Reading the interface of a minibinder for a calcium-binding protein

The target, a calcium-binding protein or one domain of it: MVEEAIVDCYNESEQVTGLYTMIEDNLAVPFETTVLGVPVTVVRVQLTLRDEIVAVCRRAGTRQTVPLLDLPLPSPPPAGSEWIAAYHHWRRGG

The starting binder, 91 residues long: SKKGYKMRIFFKLNIYDKNDKLVKEYLLRVLVDKNGNFVAKVYEDAEEIDYKLSKKAKKLIKEKIKIVKEKAKGSKRKHYYKGEDIKTKLQ

Modelled complex:
């Protein structure tokens, strides 16, 4: 999975961009979860200028971003969450 | 429509003032059709914003798309490319 996301990439910025596009294409959104004890709806993922992937969440009409690596997943996890696991694996070096 | 787009390219848009000082950075998410025409979404801190790209900026993006297309030849990447930064001035 990681190898497919980062094929022909030359640096970490391109690798994160590859992982982001696999998550964007495959992760079933919206889905609900709980962050710091508060229910939120994850509506999409977004790549940042700092080469990080964030979950874009809504809570009572307000927007909140959460680093995707810090996002608790519900049980069962949304379809496509295996690509979030690939991002965790990539971050840890393998 | 999505049916006509072949490439997804990410650019950093760097905006400089009259003194060549960087004053703003945006992320561009660009979808490109077979003819090199494109639509773009502009993001500030993960939020899509209504930012109107100047005619000059659009011309630069089109030129940078051509560079990405050449880089993409022979590549096994399926879904994305990262383009060179786009440098523009405040107007």
């Amino acid at each position: 999975m990681v190898e497919e996301a980062i094929v022909d990439c030359y640096n970490e910025s391109e690798q994160v961009t590859g992982l982001y596009t696999m998550i964007e294409d495959n992760l079933a959104v919206p889905f609900e979860t709980t962050v710091l004890g508060v229910p939120v709806t994850v509506v999409r993922v977004q790549l940042t200028l700092r080469d990080e992937i964030v979950a874009v969440c809504r809570r009572a009409g307000t927007r909140q971003t959460v680093p995707l690596l810090d996002l608790p997943l519900p049980s069962p996890p949304p379809a496509g969450s295996e690509w979030i696991a690939a991002y965790h694996h990539w971050r840890r070096g393998g | 429509s999505k049916k006509g787009y072949k490439m997804r390219i990410f650019f950093k848009l760097n905006i400089y003032d009259k003194n060549d000082k960087l004053v703003k950075e945006y992320l561009l998410r660009v979808l490109v059709d077979k003819n090199g025409n494109f639509v773009a979404k502009v993001y500030e801190d993960a939020e899509e914003i209504d930012y109107k790209l100047s005619k000059k900026a659009k011309k630069l993006i089109k030129e940078k798309i051509k560079i990405v297309k050449e880089k993409a030849k022979g590549s096994k990447r399926k879904h994305y490319y990262k383009g060179e930064d786009i440098k523009t001035k405040l107007q």

The site spans target helices carrying S13, E14, T17, Y20, T21, E24 and D25, strands carrying R44, Q46, L47, D51 and R63, and loop residues V7 to Y10 and L49. The binder meets it with three strands, a helix and loops. Every structure and binding effect described here is a computational prediction, not a measurement.

Each trial starts from the best design so far and is compared with it. Substitutions are always in the binder.

Trial 1. Binder K78 sits in a loop and makes no lasting contact with the target. What does reversing its charge with K78E do?

Prediction: Binding is essentially unchanged, and the substitution is not kept. The glutamate lies near target E4, but the like charges appear to cost little.

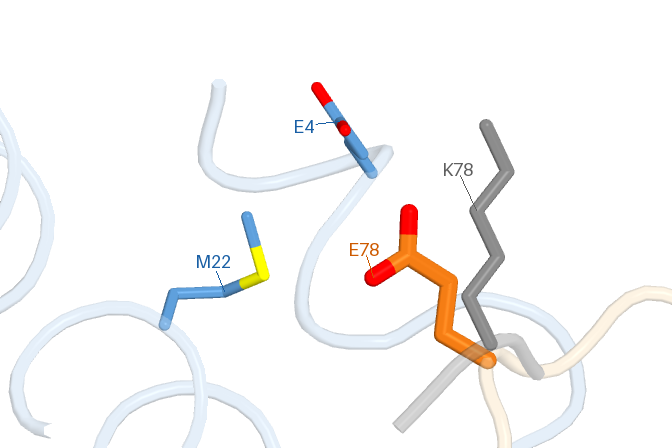
K78E with target E4 and M22; in the close-ups, old side chains are gray, new ones orange and target residues blue. In every panel, a dashed line is a polar contact in that particular model; the text goes by what most predictions agree on, which may be fewer bonds.

Trial 2. Binder F10, in the first strand, rests against target T17, Y20, T21 and L47, while binder E25, in the second, grazes target L49. How do F10Y and E25Q fare together?

Prediction: The pair comes out about level and is set aside. The tyrosine still meets target T17 and Y20 and hydrogen-bonds to E24, but leaves T21 and L47. The glutamine settles against target L49. New contacts may simply offset lost ones.

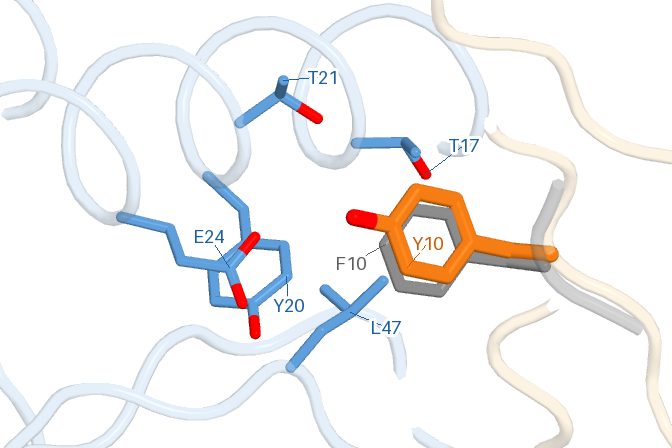
F10Y with target T17, Y20, T21, E24 and L47.

Trial 3. Binder K12, in the first strand, lies against target L49. Binder K82, in a loop, hydrogen-bonds to target S13 and forms a salt bridge with D51. What follows from K12N with K82L?

Prediction: The pair is predicted to weaken binding and is dropped. The asparagine still reaches target L49. The leucine touches target S13 and E14 but can make neither polar bond, and binder F10 loses target L47. Removing two positive charges from a binder facing an acidic target is a plausible cause, though their shares are unknown.

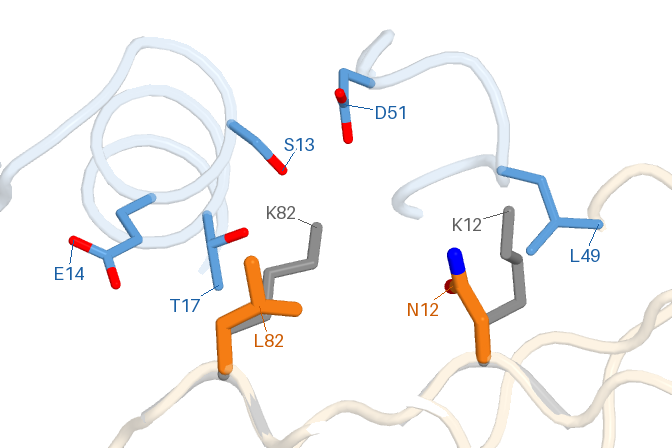
K82L and K12N with target S13, E14, T17, L49 and D51.

Trial 4. Binder R29, in the second strand, pairs with target E24, and binder Y43, in the third, leans on target Q46. What happens with R29T and Y43D?

Prediction: This variant comes out behind and is discarded. The threonine loses touch with the target, while the aspartate stays against Q46. Binder A46 loses target R44 and Q46, and binder F10 loses target L47. New salt bridges, from binder K2 to target E24 and binder D45 to target R44, apparently cannot make up for the disturbance.

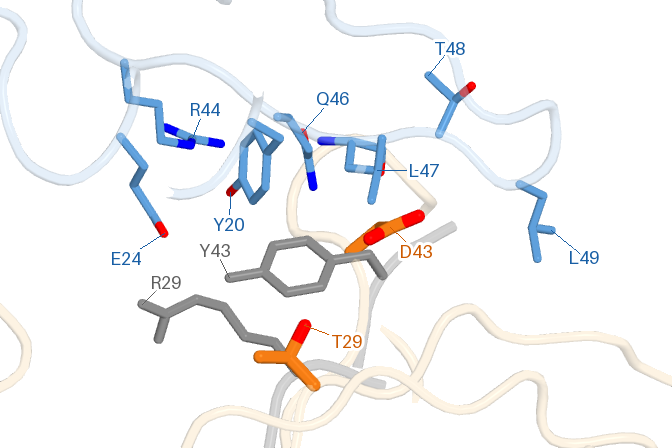
Y43D and R29T with target Y20, E24, R44 and Q46.

Trial 5. Binder K71, in the helix, and binder R77, in the following loop, both form salt bridges with target E14. R77 also lies along target V7, D8 and C9, bonding to the D8 backbone. What do K71I and R77Y do?

Prediction: There is little net change, and neither is kept. Both new side chains are out of steady reach of the target, but binder K78 takes over bonds to target E14 and the D8 backbone. The loop seems able to rearrange and supply a spare positive charge.

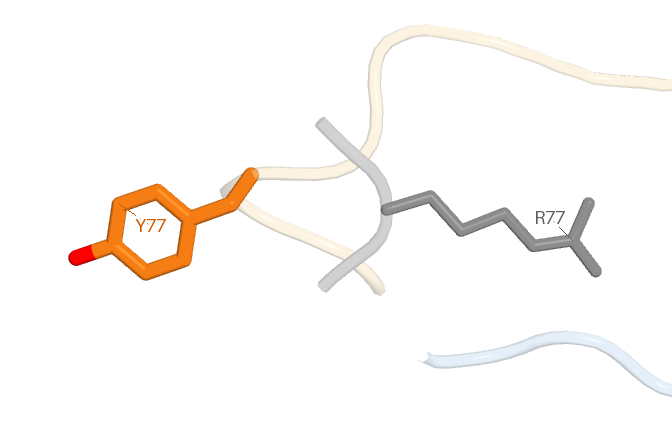
R77Y, with the old binder laid onto the new pose and no target residue close enough to draw.

Trial 6. Binder E47, in a loop, forms a salt bridge with target R63. Binder Y80, in another loop, touches target C9, T17, G18 and T21 and hydrogen-bonds to the A5 backbone. How does E47Q with Y80S compare?

Prediction: The pair is predicted to strengthen binding, and both are carried forward. The glutamine hydrogen-bonds to target R63, and the serine to target T21. Binder R77 gives up its salt bridge but gains bonds to the backbone of target V7 and E14, and binder H79 reaches target T21. Removing the bulky ring may let the loop settle better, although neither substitution is tested alone.

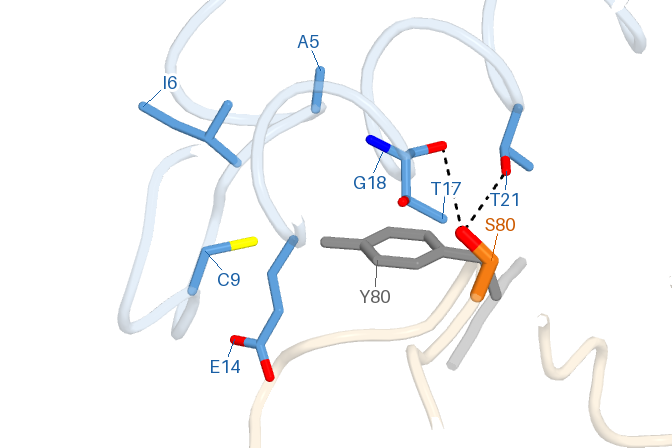
Y80S with target A5, C9, T17, G18 and T21.

Trial 7. Binder A46, in a loop, touches target Q46 and bonds through its backbone to target R44. Does adding a hydroxyl with A46S matter?

Prediction: The two designs are about even, so alanine stays. Serine makes the same contacts, as might be expected when the hydrogen bond comes from the backbone and the side chain remains small.

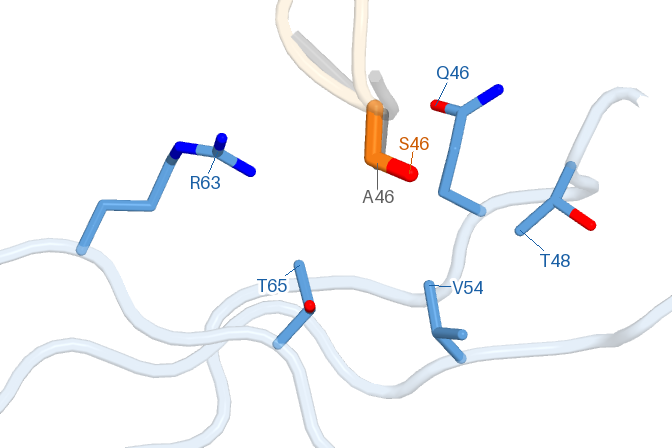
A46S with target Q46, V54, R63 and T65.

Trial 8. Binder E25 only brushes target L49, and binder Q47 rests on and hydrogen-bonds to target R63. What comes of E25A with Q47K?

Prediction: Binding hardly shifts, and the pair is left behind. The alanine still skims target L49, and the lysine makes only glancing contact with target R44 and R63. The glutamine's hydrogen bond therefore seems dispensable.

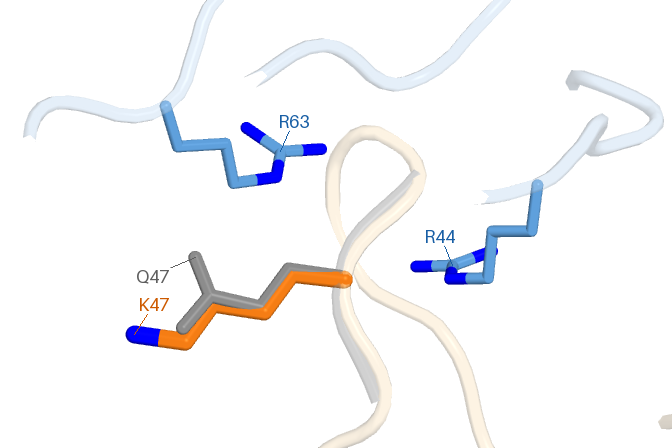
Q47K with target R44 and R63.

Trial 9. Binder A46 still meets target R44 and Q46, and binder K82 holds target S13 and D51. What is the effect of A46T with K82Q?

Prediction: The variant falls behind and is not kept. Threonine preserves the alanine's contacts and adds target T65. Glutamine keeps the hydrogen bond to target S13 but has no charge to pair with D51. The lost charge is a likely cause, though the branched threonine could also contribute.

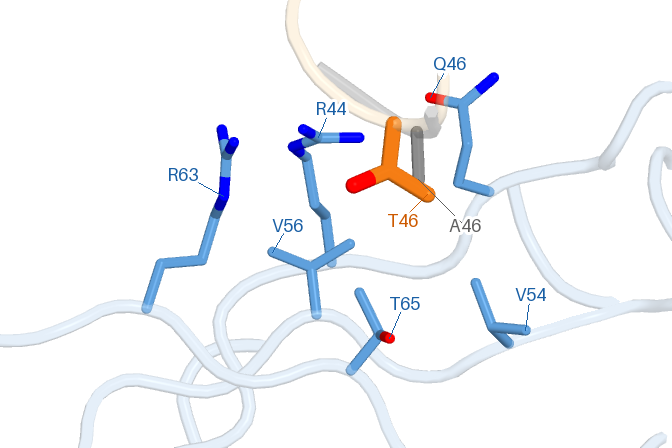
A46T with target R44, Q46, R63 and T65.

Trial 10. Binder K82 lies against target S13 and bonds to both it and D51. What does K82R do alone?

Prediction: It makes no clear difference, so lysine stays. Arginine reproduces the hydrogen bond and the salt bridge, suggesting that either long, positive side chain can serve here.

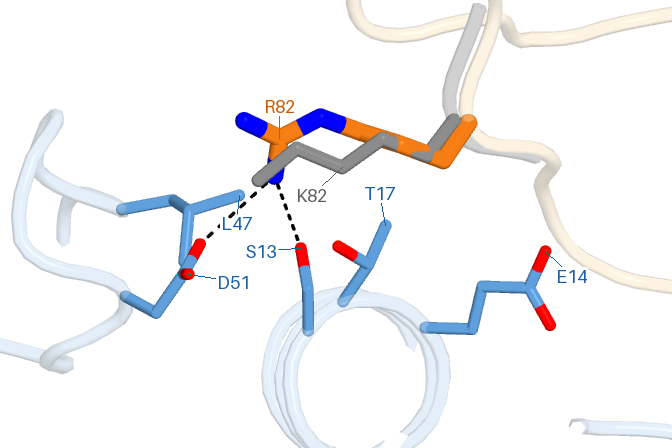
K82R with target S13, E14, T17 and D51.

Trial 11. Binder D45, in a loop, makes a backbone hydrogen bond with target R63, and binder K82 bonds to target S13 and D51. How do D45Q and K82L perform?

Prediction: Weaker binding is predicted, and both are dropped. The glutamine comes away from the target, and the leucine again touches target S13 and E14 without polar bonds. Every variant that removes the charge at binder position 82 has come out behind, which is suggestive, but each carries a second substitution.

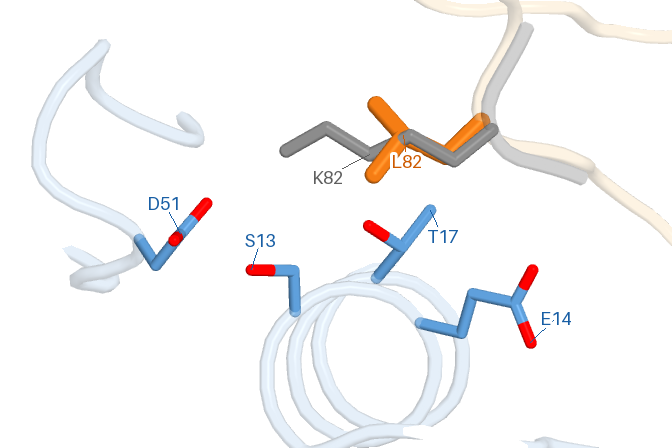
K82L with target S13, E14, T17 and D51.

Trial 12. Binder H79, in a loop, sits against target T21 and M22. What changes with H79Q?

Prediction: The result is roughly a tie, and histidine stays. Glutamine keeps both contacts, touches target A5 and bonds to the E4 backbone. Binder K78 gains a bond to target D8, but binder K71, K76 and R77 each lose a polar contact, so the gains and losses probably cancel.

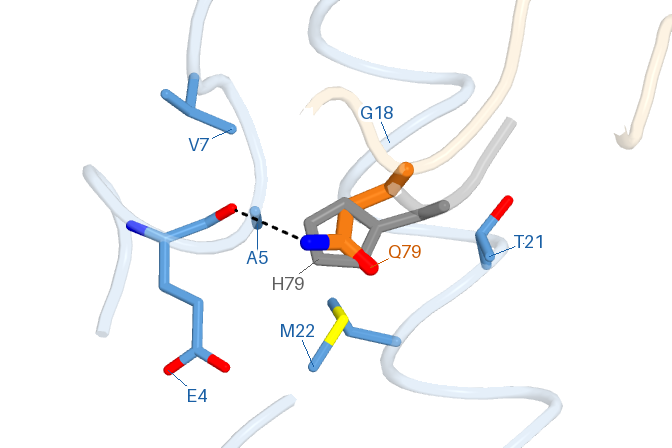
H79Q with target E4, A5, T21 and M22.

Trial 13. The ring of binder Y43 lies against target Q46. What does Y43K do by itself?

Prediction: The substitution is predicted to weaken binding and is discarded. Lysine still touches target Q46, but binder D45 and Q47 lose their hydrogen bonds to target R63, and binder A46 leaves target Q46. The tyrosine may help seat the neighbouring loop, and a positive charge may suit this arginine-bearing region poorly.

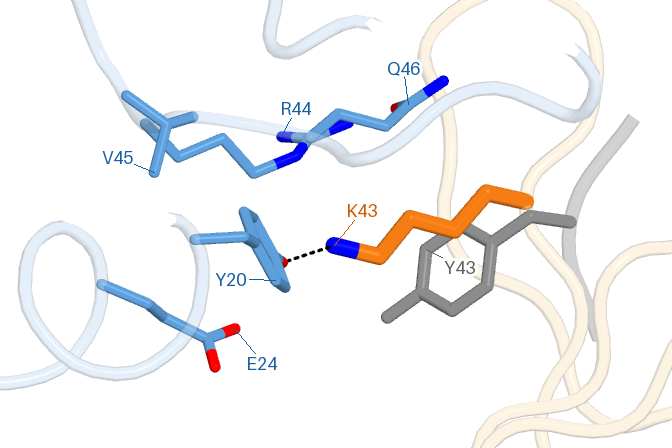
Y43K with target Y20, E24, R44 and Q46.

Trial 14. Binder A46 touches target Q46 and bonds to R44, while binder G74, in the helix, has no regular partner on the target. How do A46G and G74K fare?

Prediction: They come out behind, and neither is kept. Glycine retains the backbone bond but loses target Q46, and the lysine finds no partner. Binder D45 loses its bond to target R63, and binder R77 its bonds to target V7 and E14. Exchanging glycines alters backbone flexibility, so either substitution could be unsettling a loop.

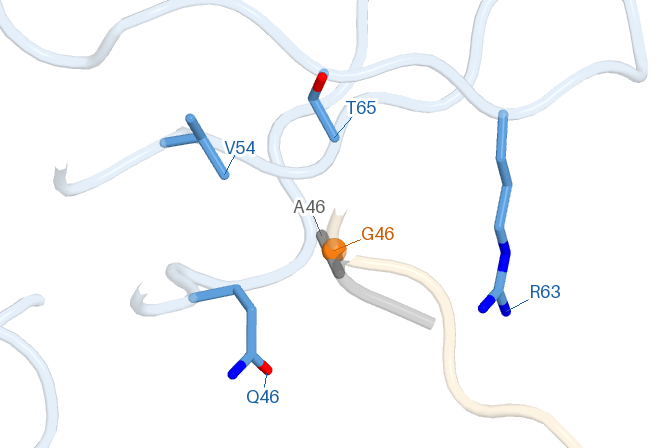
A46G with target Q46, V54, R63 and T65.

Trial 15. Binder K12 touches target L49, and binder L27, in the second strand, nestles against target L47 and L49. What happens with K12E and L27D?

Prediction: The variant falls far behind and is dropped. The model cannot place it on the target with confidence, so no new contacts can be described. Two carboxylates probably make poor partners for a leucine patch on an already acidic target, though their effects cannot be separated.

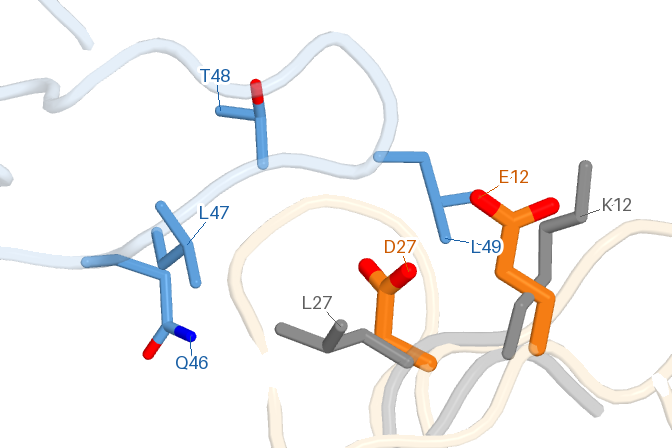
L27D and K12E with target Q46, L47, T48 and L49, the variant laid onto the earlier design's pose.

Trial 16. Binder K71 now lies against target Y10 and forms a salt bridge with E14. What does K71R do?

Prediction: This substitution comes out ahead and is carried forward. Arginine keeps both contacts and adds a hydrogen bond to the target D8 backbone, while binder K82 gains contact with target E14. The broad guanidinium group likely helps by serving two partners at once.

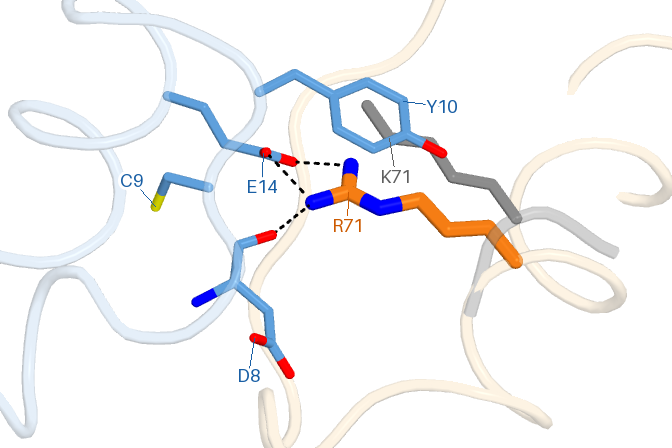
K71R with target D8, C9, Y10 and E14.

Trial 17. Binder V68, in the helix, makes no consistent target contact. Binder K82 bonds to target S13, E14 and D51. What follows from V68I with K82R?

Prediction: Together they are predicted to strengthen binding, and both are kept. The isoleucine also stays clear of the target. The arginine holds target S13 and E14 but lacks the D51 salt bridge, and binder R77 leaves target C9. These contacts do not explain the gain. K82R alone was neutral in an earlier design, so isoleucine may help within the binder, but it is never tested alone.

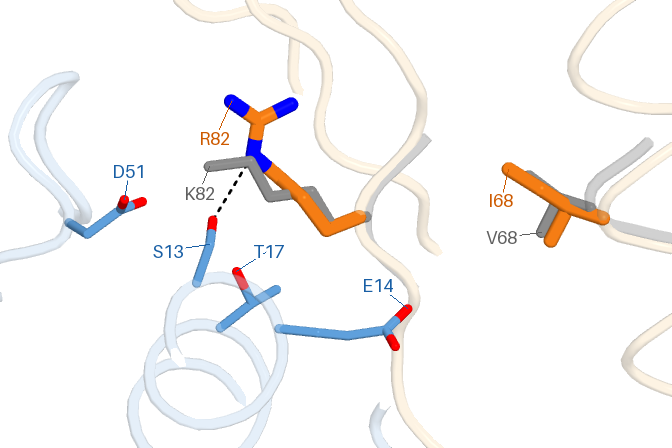
K82R and V68I with target S13, E14, T17 and D51.

Trial 18. Binder K24, in the second strand, has no stable target partner, and binder Y43 rests against target Q46. How does K24E with Y43E compare?

Prediction: The variant comes out about even and is not adopted. Binder E24 stays out of contact. Binder E43 lies against target Y20 and hydrogen-bonds to it, although it approaches the like charge of target E24. Binder R29 also bonds to target Y20, while binder F10, L27 and D45 lose target L47, L49 and R63, respectively. The new hold on Y20, which aspartate and lysine did not make, may offset those losses.

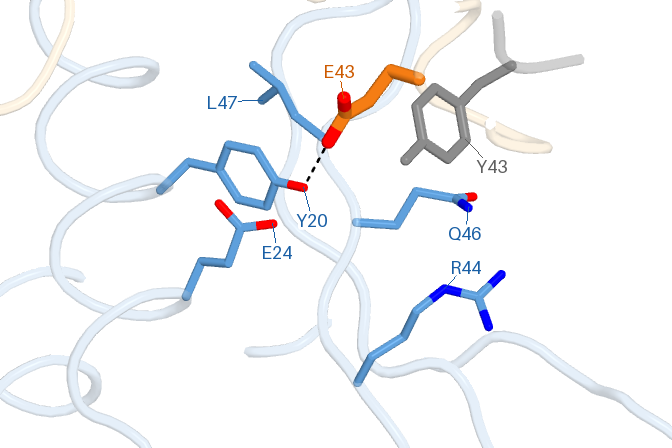
Y43E with target Y20, E24, R44, Q46 and L47.

The best design overall comes from trial 17 and carries E47Q, V68I, K71R, Y80S and K82R. It comes out far ahead of the start in the prediction, with a confidently modelled interface.

Its sequence: SKKGYKMRIFFKLNIYDKNDKLVKEYLLRVLVDKNGNFVAKVYEDAQEIDYKLSKKAKKLIKEKIKIIKERAKGSKRKHSYRGEDIKTKLQ

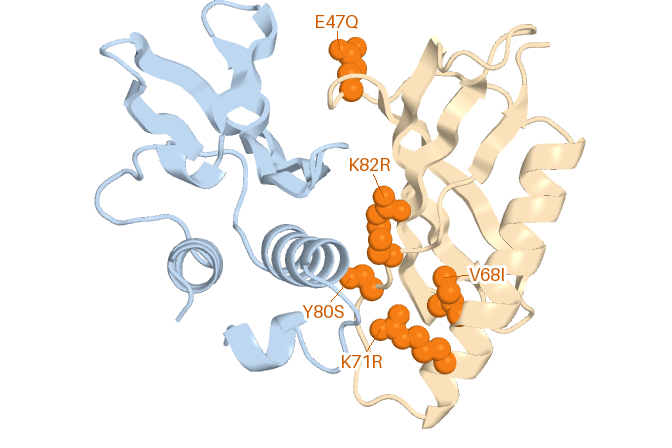
The whole final complex, with the target pale blue, the binder pale orange and side chains that differ from the start as orange spheres.

The predictions favor a binder with a hydrophobic patch surrounded by positive and polar groups. An aromatic residue at binder position 10 covers target T17 and Y20, while binder L27 and K12 cover the patch formed by target L47 and L49. Binder R8 and R29 meet the acidic target pair E24 and D25. Arginine is preferred at binder position 71, where it links target D8, Y10 and E14. Position 82 appears to want lysine or arginine near target S13 and E14, even without a salt bridge to D51.

In the binder's loops, the predictions favor room for backbone hydrogen bonds. Alanine or serine fits position 46 beside target R44 and Q46, supported by tyrosine at 43. Serine at 80, introduced with glutamine at 47, bonds to target T21 while binder R77 and H79 engage the target backbone. They argue against lysine at 43 and, on the evidence of paired substitutions, against an uncharged residue at 82 and above all against acidic side chains at both 12 and 27.